# Shaping a minibinder's interface with PSF2

The target is the DNA replication complex GINS protein PSF2 from land plants (Embryophyta).

Target sequence: MAGQSDPHLTLFSAEEIEFVAEDEMVEIVPNMRMDSLNLICGDYGPFYPQIATEVPLWLAIALKKRGKCAIRPPEWMSVEKLTQTLEAERESQGSFQILPFHYVEMSKLLFDHARDDVPDMYLVRSLIEDIRDVRFHKVETSLESIDTRTSAVKGLLVL

Starting binder sequence: LSRLERLKADPVWRLRIMYLLPAENASKESKERIKRIFEEAERKAGEFDTADEAIEFIYDKLLAN

The predicted pose of the binder on its target:
């Protein structure tokens, strides 16, 4: 683990991958009035109680941790949508269904910091894990059909 | 490295602090408030065990209103 990074093969660290996922926009429902933030990355607010608005996930989590909002999970994370995605993923060969690129990291952040805002959280987690497993199997099968020597790269794939 | 130098070199600090910089057209009051908060976090650098703690301190101050 220590020293595993080769400059030519360096991928984002876990912290950097989590940070990129935090740029995804999510809907929040503030529970209080809050003044605008005018930042280089964007203008956010002002926030009003019970008036939904979109913010980056990093801001949503910061506000949620301070008890200042509820986070609305994205539509793709509903049990209904995830069930449909999983079924389509199982029926599809050689392609992936549409999900945000960082869907695993986004879901983990919501499970860690906003679990009370995710209905049926354990089922949602299970569905996401199943989708990830199906995708991994597709990649694994594809790599085996090309050449056994390429199997060494499977550990570097982000699915 | 000094505690401040270690904080400033930390990848968590470097990535997250960029998102908290004020807009160029932000009000003078907003820019001064954010500057004061960053300066306080830097003065307290020896009190944080991790860069995450330093960032949470900034969030506490920035989102207090």
């Amino acid at each position: 683990m220590a020293g595993q990074s080769d400059p030519h093969l360096t991928l984002f660290s876990a912290e950097e991958i989590e940070f990129v996922a935090e740029d995804e926009m999510v809907e929040i429902v503030p529970n209080m009035r809050m003044d605008s933030l005018n930042l280089i990355c964007g203008d956010y607010g002002p926030f009003y109680p019970q008036i939904a608005t979109e913010v980056p996930l990093w801001l949503a989590i910061a506000l949620k941790k301070r008890g200042k909002c509820a986070i609305r999970p994205p539509e793709w994370m509903s049990v209904e949508k995830l069930t449909q995605t999983l079924e389509a993923e199982r029926e599809s060969q050689g392609s992936f269904q549409i999900l945000p690129f960082h869907y695993v990291e986004m879901s983990k952040l919501l499970f860690d910091h906003a679990r009370d805002d995710v209905p049926d959280m354990y089922l949602v987690r299970s569905l996401i894990e199943d989708i990830r497993d199906v995708r991994f199997h597709k990649v694994e099968t594809s790599l085996e059909s090309i050449d056994t020597r390429t199997s060494a790269v499977k550990g570097l794939l982000v699915l | 490295l000094s505690r401040l130098e270690r904080l400033k070199a930390d990848p968590v600090w470097r990535l997250r602090i960029m998102y908290l910089l004020p807009a160029e057209n932000a009000s003078k009051e907003s820019k001064e408030r954010i500057k004061r908060i960053f300066e306080e976090a830097e003065r307290k650098a020896g009190e944080f065990d991790t860069a995450d703690e330093a960032i949470e301190f900034i969030y506490d101050k920035l989102l207090a209103n």

All structures here are modelled rather than measured, so every effect on binding should be read as a prediction.

## Helix 4 and the target's charged side chains

Trial 1 makes the mutation Asp52Lys in helix 4 of the starting binder, where the aspartate has no lasting contact with the target. Computed binding goes up. The lysine forms a salt bridge with target Glu18, so the likely gain comes from replacing a negative charge near an acidic surface with a complementary one. This variant becomes the incumbent, the best design so far and the one on which the next trial is built.

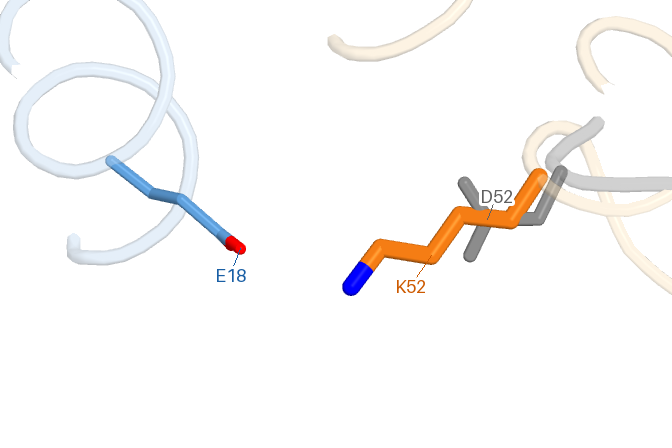
Asp52Lys beside target Glu18, with the old side chain in gray, the new one in orange and the target in blue. Throughout, dashed lines are the polar contacts of just the one model drawn; the discussion ignores those that don't recur across predictions.

Trial 2 introduces Asp60Trp on the same helix, replacing a residue that forms a salt bridge with target Arg66. The modelled interaction gets much weaker, and Asp60 stays. Tryptophan lies against Arg66 and makes a backbone hydrogen bond to it, but cannot pair with its charge. Binder Glu56 also loses its salt bridge and hydrogen bond to that arginine, which suggests that the bulky ring disrupts a shared polar network.

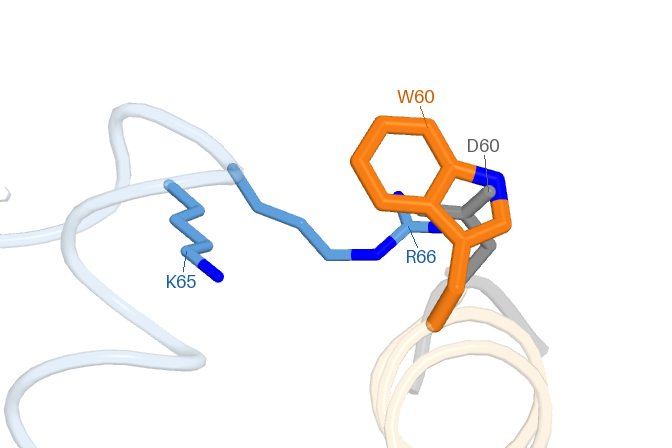
Asp60Trp with target Lys65 and Arg66.

Trial 3 combines Pro22Val and Tyr59Asp. The loop proline only grazes target Asn38, Leu39 and Ile40, while the tyrosine in helix 4 rests against target Trp58, Ala62 and Arg66. The pair is predicted to be strongly deleterious and is dropped. The model finds no reliable placement for this binder. Putting a small charged group where an aromatic ring covered nonpolar surface is a plausible cause, although losing the proline's rigidity may also matter.

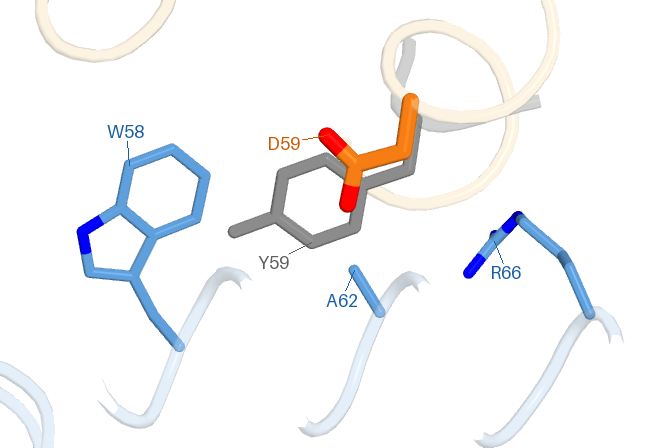
Tyr59Asp, overlaid on the incumbent's pose, with target Trp58, Ala62 and Arg66.

## The target's strand and nearby nonpolar surface

In trial 4, Ser30Phe changes a helix 3 residue that makes no consistent contact with the target. The variant is predicted to bind better and becomes the incumbent. The phenyl ring settles against Leu37, Asn38 and Leu39 of a target strand. Covering these leucines probably buries enough hydrophobic surface to outweigh the packing lost between binder Ala23 and target Asn38.

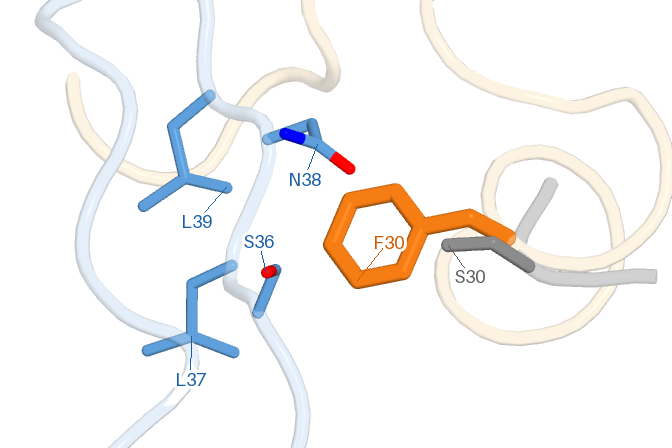
Ser30Phe with target Leu37, Asn38 and Leu39.

Trial 5 tests Leu63Asn at the end of helix 4. This binder leucine nestles among the target's Leu59, Ala62, Leu63 and Arg66, and makes a backbone hydrogen bond to target Lys68. Computed binding goes down sharply, so the leucine is kept. No dependable bound arrangement emerges. Asparagine is close to leucine in size, which points to polarity as the problem: an amide is costly to bury among nonpolar side chains.

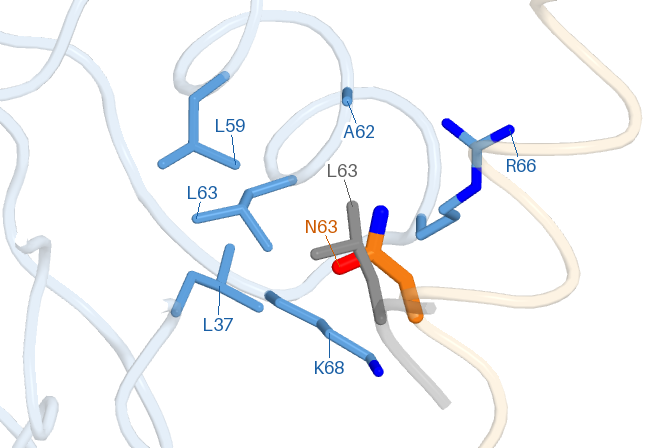
Binder Leu63Asn with the target's Leu59, Ala62, Leu63, Arg66 and Lys68.

Trial 6 makes Phe30Ile, exchanging the ring that covers target Leu37, Asn38 and Leu39 for a branched aliphatic group. The modelled interaction gets weaker, and Phe30 remains. Isoleucine merely brushes Asn38. Hydrophobicity alone seems insufficient here, because the side chain must also reach across to the strand.

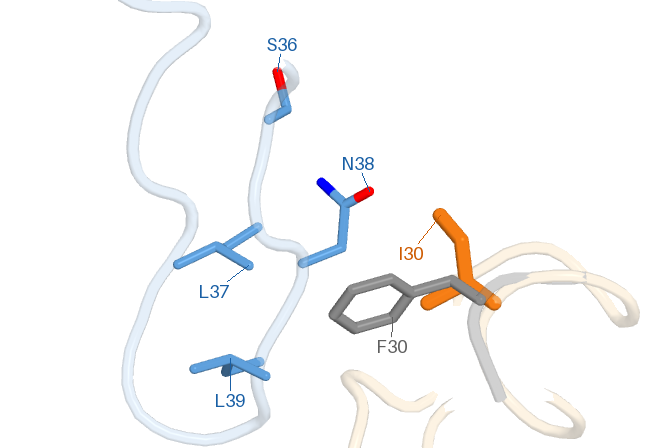
Phe30Ile with target Leu37, Asn38 and Leu39.

Trial 7 pairs Phe30Val, at the same strand-facing position, with Ala64Leu, at a tail residue in marginal contact with target Lys68. This variant is predicted to bind worse and is set aside. Valine only skims target Asn38, and Leu64 engages Lys68 no more than alanine did. The resemblance to trial 6 makes the missing ring the likelier cause, though the mutations are not tested separately.

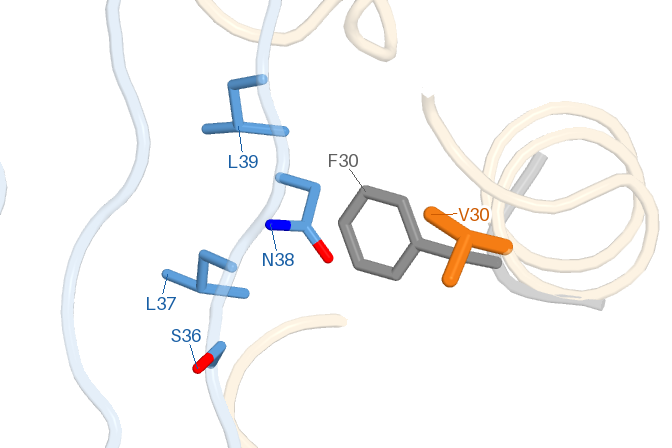
Phe30Val with target Leu37, Asn38 and Leu39.

Trial 8 brings together Pro11Lys and Ala23Leu. The proline in helix 2 touches target Glu16; the loop alanine sits against target Leu39 and shares a main-chain hydrogen bond with target Asn38. Computed binding goes down steeply, and neither mutation is kept. The binder can no longer be positioned with confidence. A larger residue at position 23 may prevent the close approach that backbone pairing needs, but an effect of Pro11Lys cannot be excluded.

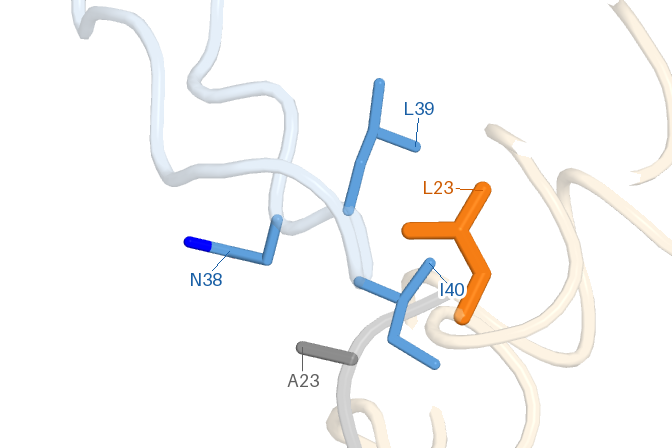
Ala23Leu, overlaid on the incumbent's pose, with target Asn38, Leu39 and Ile40.

## Helix 2 and the C-terminal contacts

Trial 9 places Ile17Lys and Tyr19Arg in helix 2. The isoleucine has no regular partner on the target, whereas the tyrosine lies against target Phe19, Asp23 and Cys41. The modelled interaction gets stronger, and both mutations enter the incumbent. Arg19 forms salt bridges with target Glu22 and Asp23, packs against target Phe19 and Trp58, and donates a hydrogen bond to the Phe19 backbone. Binder Arg16 gains bridges to target Glu15 and Glu18, and binder Lys52 to Glu15. Arginine appears well suited to a surface that mixes acids with aromatic rings. Lys17 makes no steady contact, but its charge could contribute, so the credit belongs to the pair.

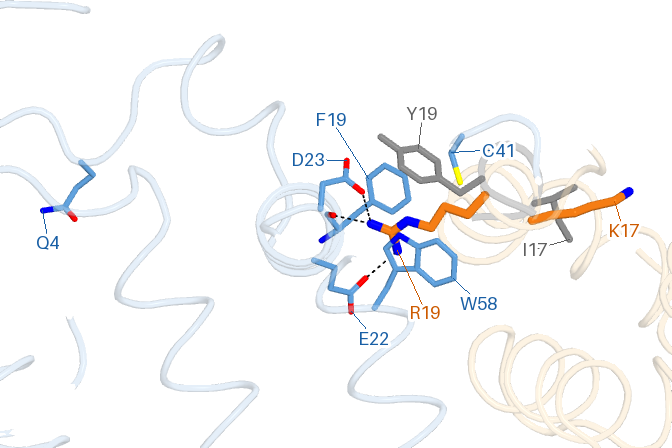
Tyr19Arg and Ile17Lys with target Phe19, Glu22, Asp23, Cys41 and Trp58.

Trial 10 combines Leu15Pro, at a helix 2 residue touching target Phe19, with Asn65Tyr, at the terminal residue touching target Met34. Together they are predicted to be neutral, and the incumbent stands. Pro15 still meets Phe19, while Tyr65 pairs its backbone with that of target Asp35. Proline usually strains a helix; either the cost is small here or the new hydrogen bonding offsets it.

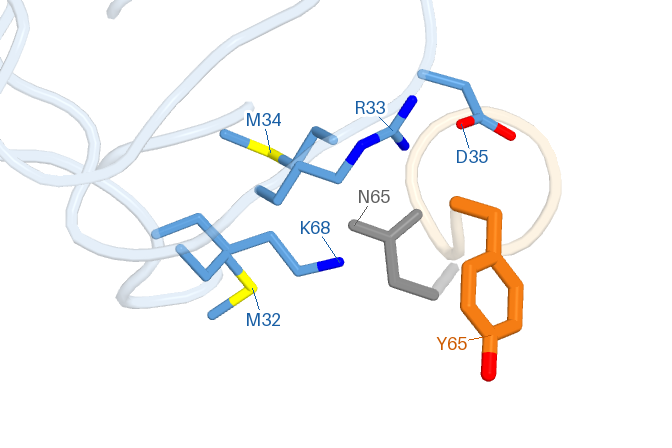
Asn65Tyr with target Arg33, Met34, Asp35 and Lys68.

In trial 11, Tyr59Leu replaces the ring lying on target Trp58, Ala62 and Arg66, and Ala64Asp alters the residue that grazes target Lys68. Computed binding is essentially unchanged, so neither is adopted. Leu59 retains only the Ala62 contact and Asp64 stays peripheral, but binder Leu63 picks up target Met34 and Leu59. Set beside trial 3, this suggests that position 59 can accept a smaller residue if it remains nonpolar, although both trials include another mutation.

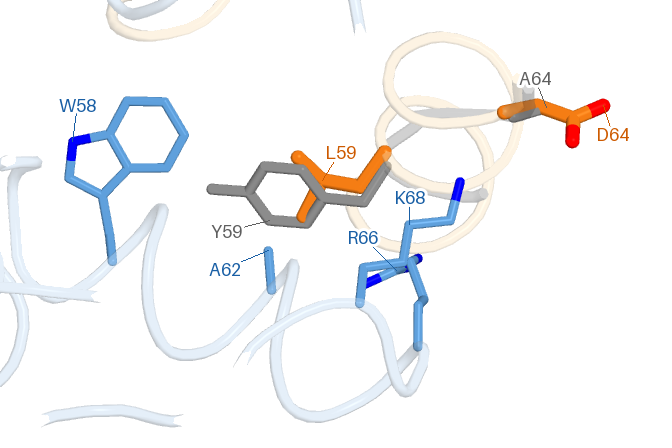
Tyr59Leu and Ala64Asp with target Trp58, Ala62, Arg66 and Lys68.

Trial 12, Glu56Asp, shortens a helix 4 residue that forms salt bridges with target Lys65 and Arg66 and a backbone hydrogen bond to Arg66. The modelled interaction holds about steady, and Glu56 is retained. Aspartate reproduces all these contacts, probably because its long, flexible partners can adjust to a shorter acid.

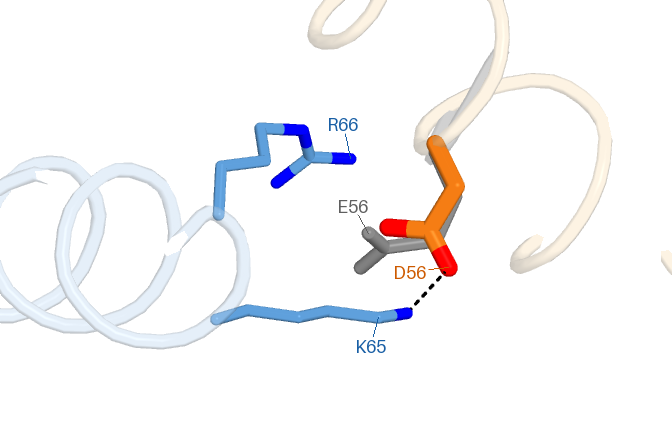
Glu56Asp with target Lys65 and Arg66.

## The acidic patch around target Phe19

Trial 13 makes Arg16Glu and Arg19Met. Binder Arg16 bridges to target Glu15, Glu18 and Glu22, binder Arg19 bridges to target Glu22 and Asp23, and both lean on target Phe19. The combination is predicted to be deleterious and is not carried forward. Both new residues still touch Phe19, and the methionine also meets target Cys41 and Trp58, but the salt bridges disappear, along with those of binder Lys52. Removing positive charge while adding a carboxylate probably leaves helix 2 poorly matched to this acidic patch.

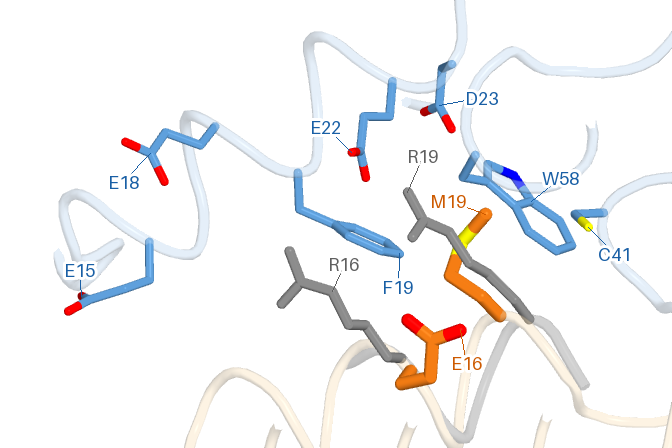
Arg16Glu and Arg19Met with target Glu15, Glu18, Phe19, Glu22, Asp23 and Trp58.

Trial 14 tests Arg16Met alone, again replacing the arginine that engages target Glu15, Glu18, Phe19 and Glu22. The variant is predicted to bind about as well as the incumbent, which stays in place. Methionine keeps the Phe19 contact. The salt bridges of binder positions 16 and 52 vanish, but new packing by binder Pro11, Val12 and Leu63 may compensate. Those bridges thus appear dispensable, and the decline in trial 13 more likely reflects the acid at position 16, the loss of Arg19, or both.

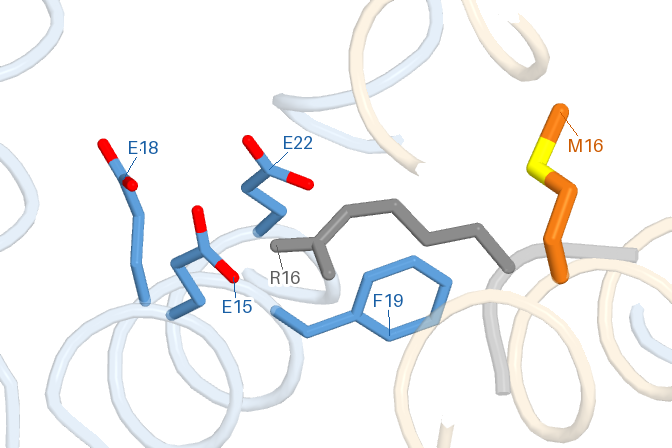
Arg16Met with target Glu15, Glu18, Phe19 and Glu22.

Trial 15 introduces Leu15Lys at another binder residue resting on target Phe19. Computed binding hardly moves, and Leu15 stays. Lysine preserves the contact, presumably by laying its methylene groups against the ring while its charged tip remains in water.

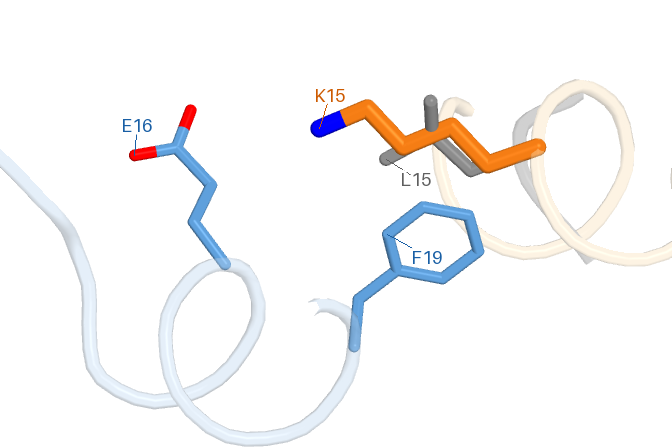
Leu15Lys with target Glu16 and Phe19.

## The central loop and the Arg66 site

Trial 16 makes Leu21Glu in the binder loop, where the leucine's main chain hydrogen-bonds to that of target Ile40. The mutation is predicted to be neutral and is not retained. Glutamate keeps the bond and adds packing against Ile40, while binder Arg16 loses its bridges to target Glu15 and Glu18. An interaction made through the backbone plausibly depends little on this side chain.

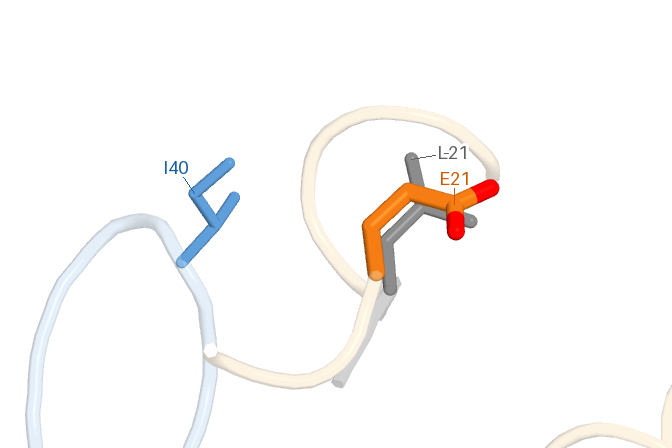
Leu21Glu with target Ile40.

Trial 17, Ala26Leu, enlarges a residue in the same loop that sits against target Asn38. The variant is predicted to bind much worse, so alanine is kept. Leucine still touches Asn38, but binder Phe30 loses its hold on target Leu37, Asn38 and Leu39. The added bulk seems to act as a wedge, keeping the neighboring ring off the strand.

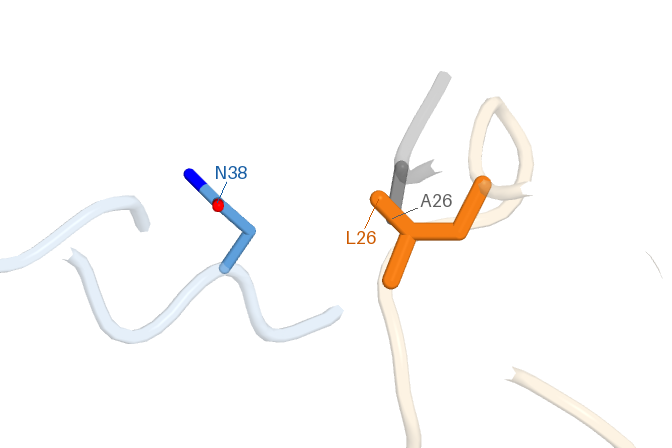
Ala26Leu with target Asn38.

Trial 18 makes Asp60Leu, replacing a helix 4 salt-bridge partner of target Arg66. The modelled interaction gets weaker, and the incumbent is unchanged. Leucine makes only glancing contact with Arg66, and binder Tyr59 also stops packing against that arginine. Since both leucine and tryptophan fall short here, the position probably benefits from negative charge more than from hydrophobic surface.

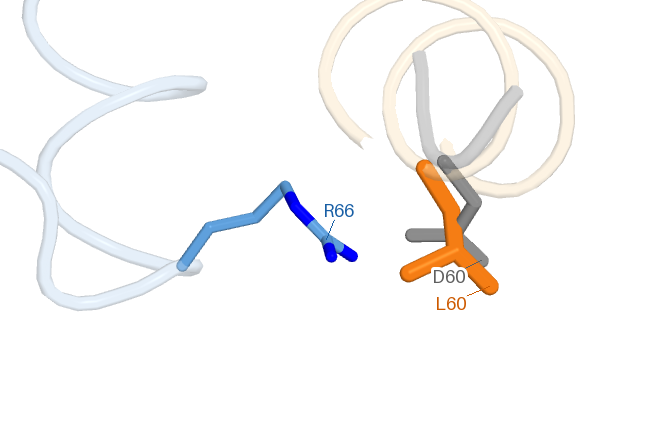
Asp60Leu with target Arg66.

## The interface as a whole

The best design overall is the incumbent established in trial 9. It carries Ile17Lys, Tyr19Arg, Ser30Phe and Asp52Lys, has a confidently modelled interface, and is predicted to bind much better than the starting binder.

Final binder sequence: LSRLERLKADPVWRLRKMRLLPAENASKEFKERIKRIFEEAERKAGEFDTAKEAIEFIYDKLLAN

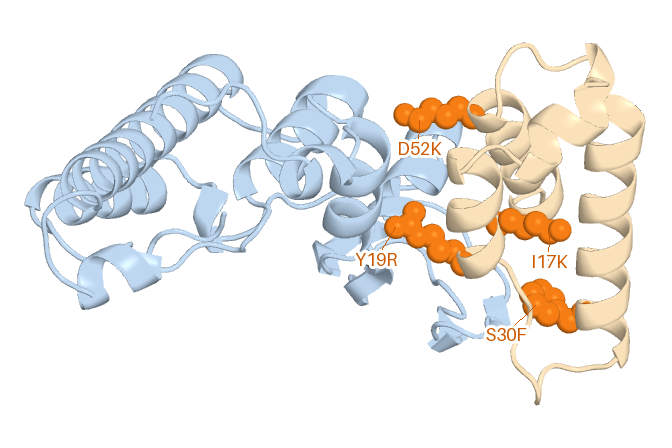
The final complex, with the target in pale blue, the binder in pale orange and the side chains that differ from the start as orange spheres.

The predictions favor a binder that complements the target's oppositely charged regions. Facing target Glu15, Glu18, Glu22 and Asp23, they favor long basic side chains: Lys52, and Arg19 as tested alongside Lys17. Binder position 16 accepts arginine or methionine against target Phe19. Facing target Lys65 and Arg66, they favor acids, with aspartate at binder position 60 and either glutamate or aspartate at 56.

For the nonpolar surface, the models prefer an aromatic ring at binder position 30 that reaches target Leu37 and Leu39, leucine at binder position 63, and probably tyrosine or another hydrophobic residue at 59. The binder loop pairs its backbone with target Asn38 and Ile40, and fares best with a small residue at 26 and probably at 23. Binder positions 15 and 21 are more permissive.

The changes to avoid, on these predictions, are those that crowd this loop, shorten the side chain at 30, put polar groups into the packing at 63 or possibly 59, remove the acid at 60, or trade the arginines of helix 2 for a net negative pair opposite the target's acidic patch.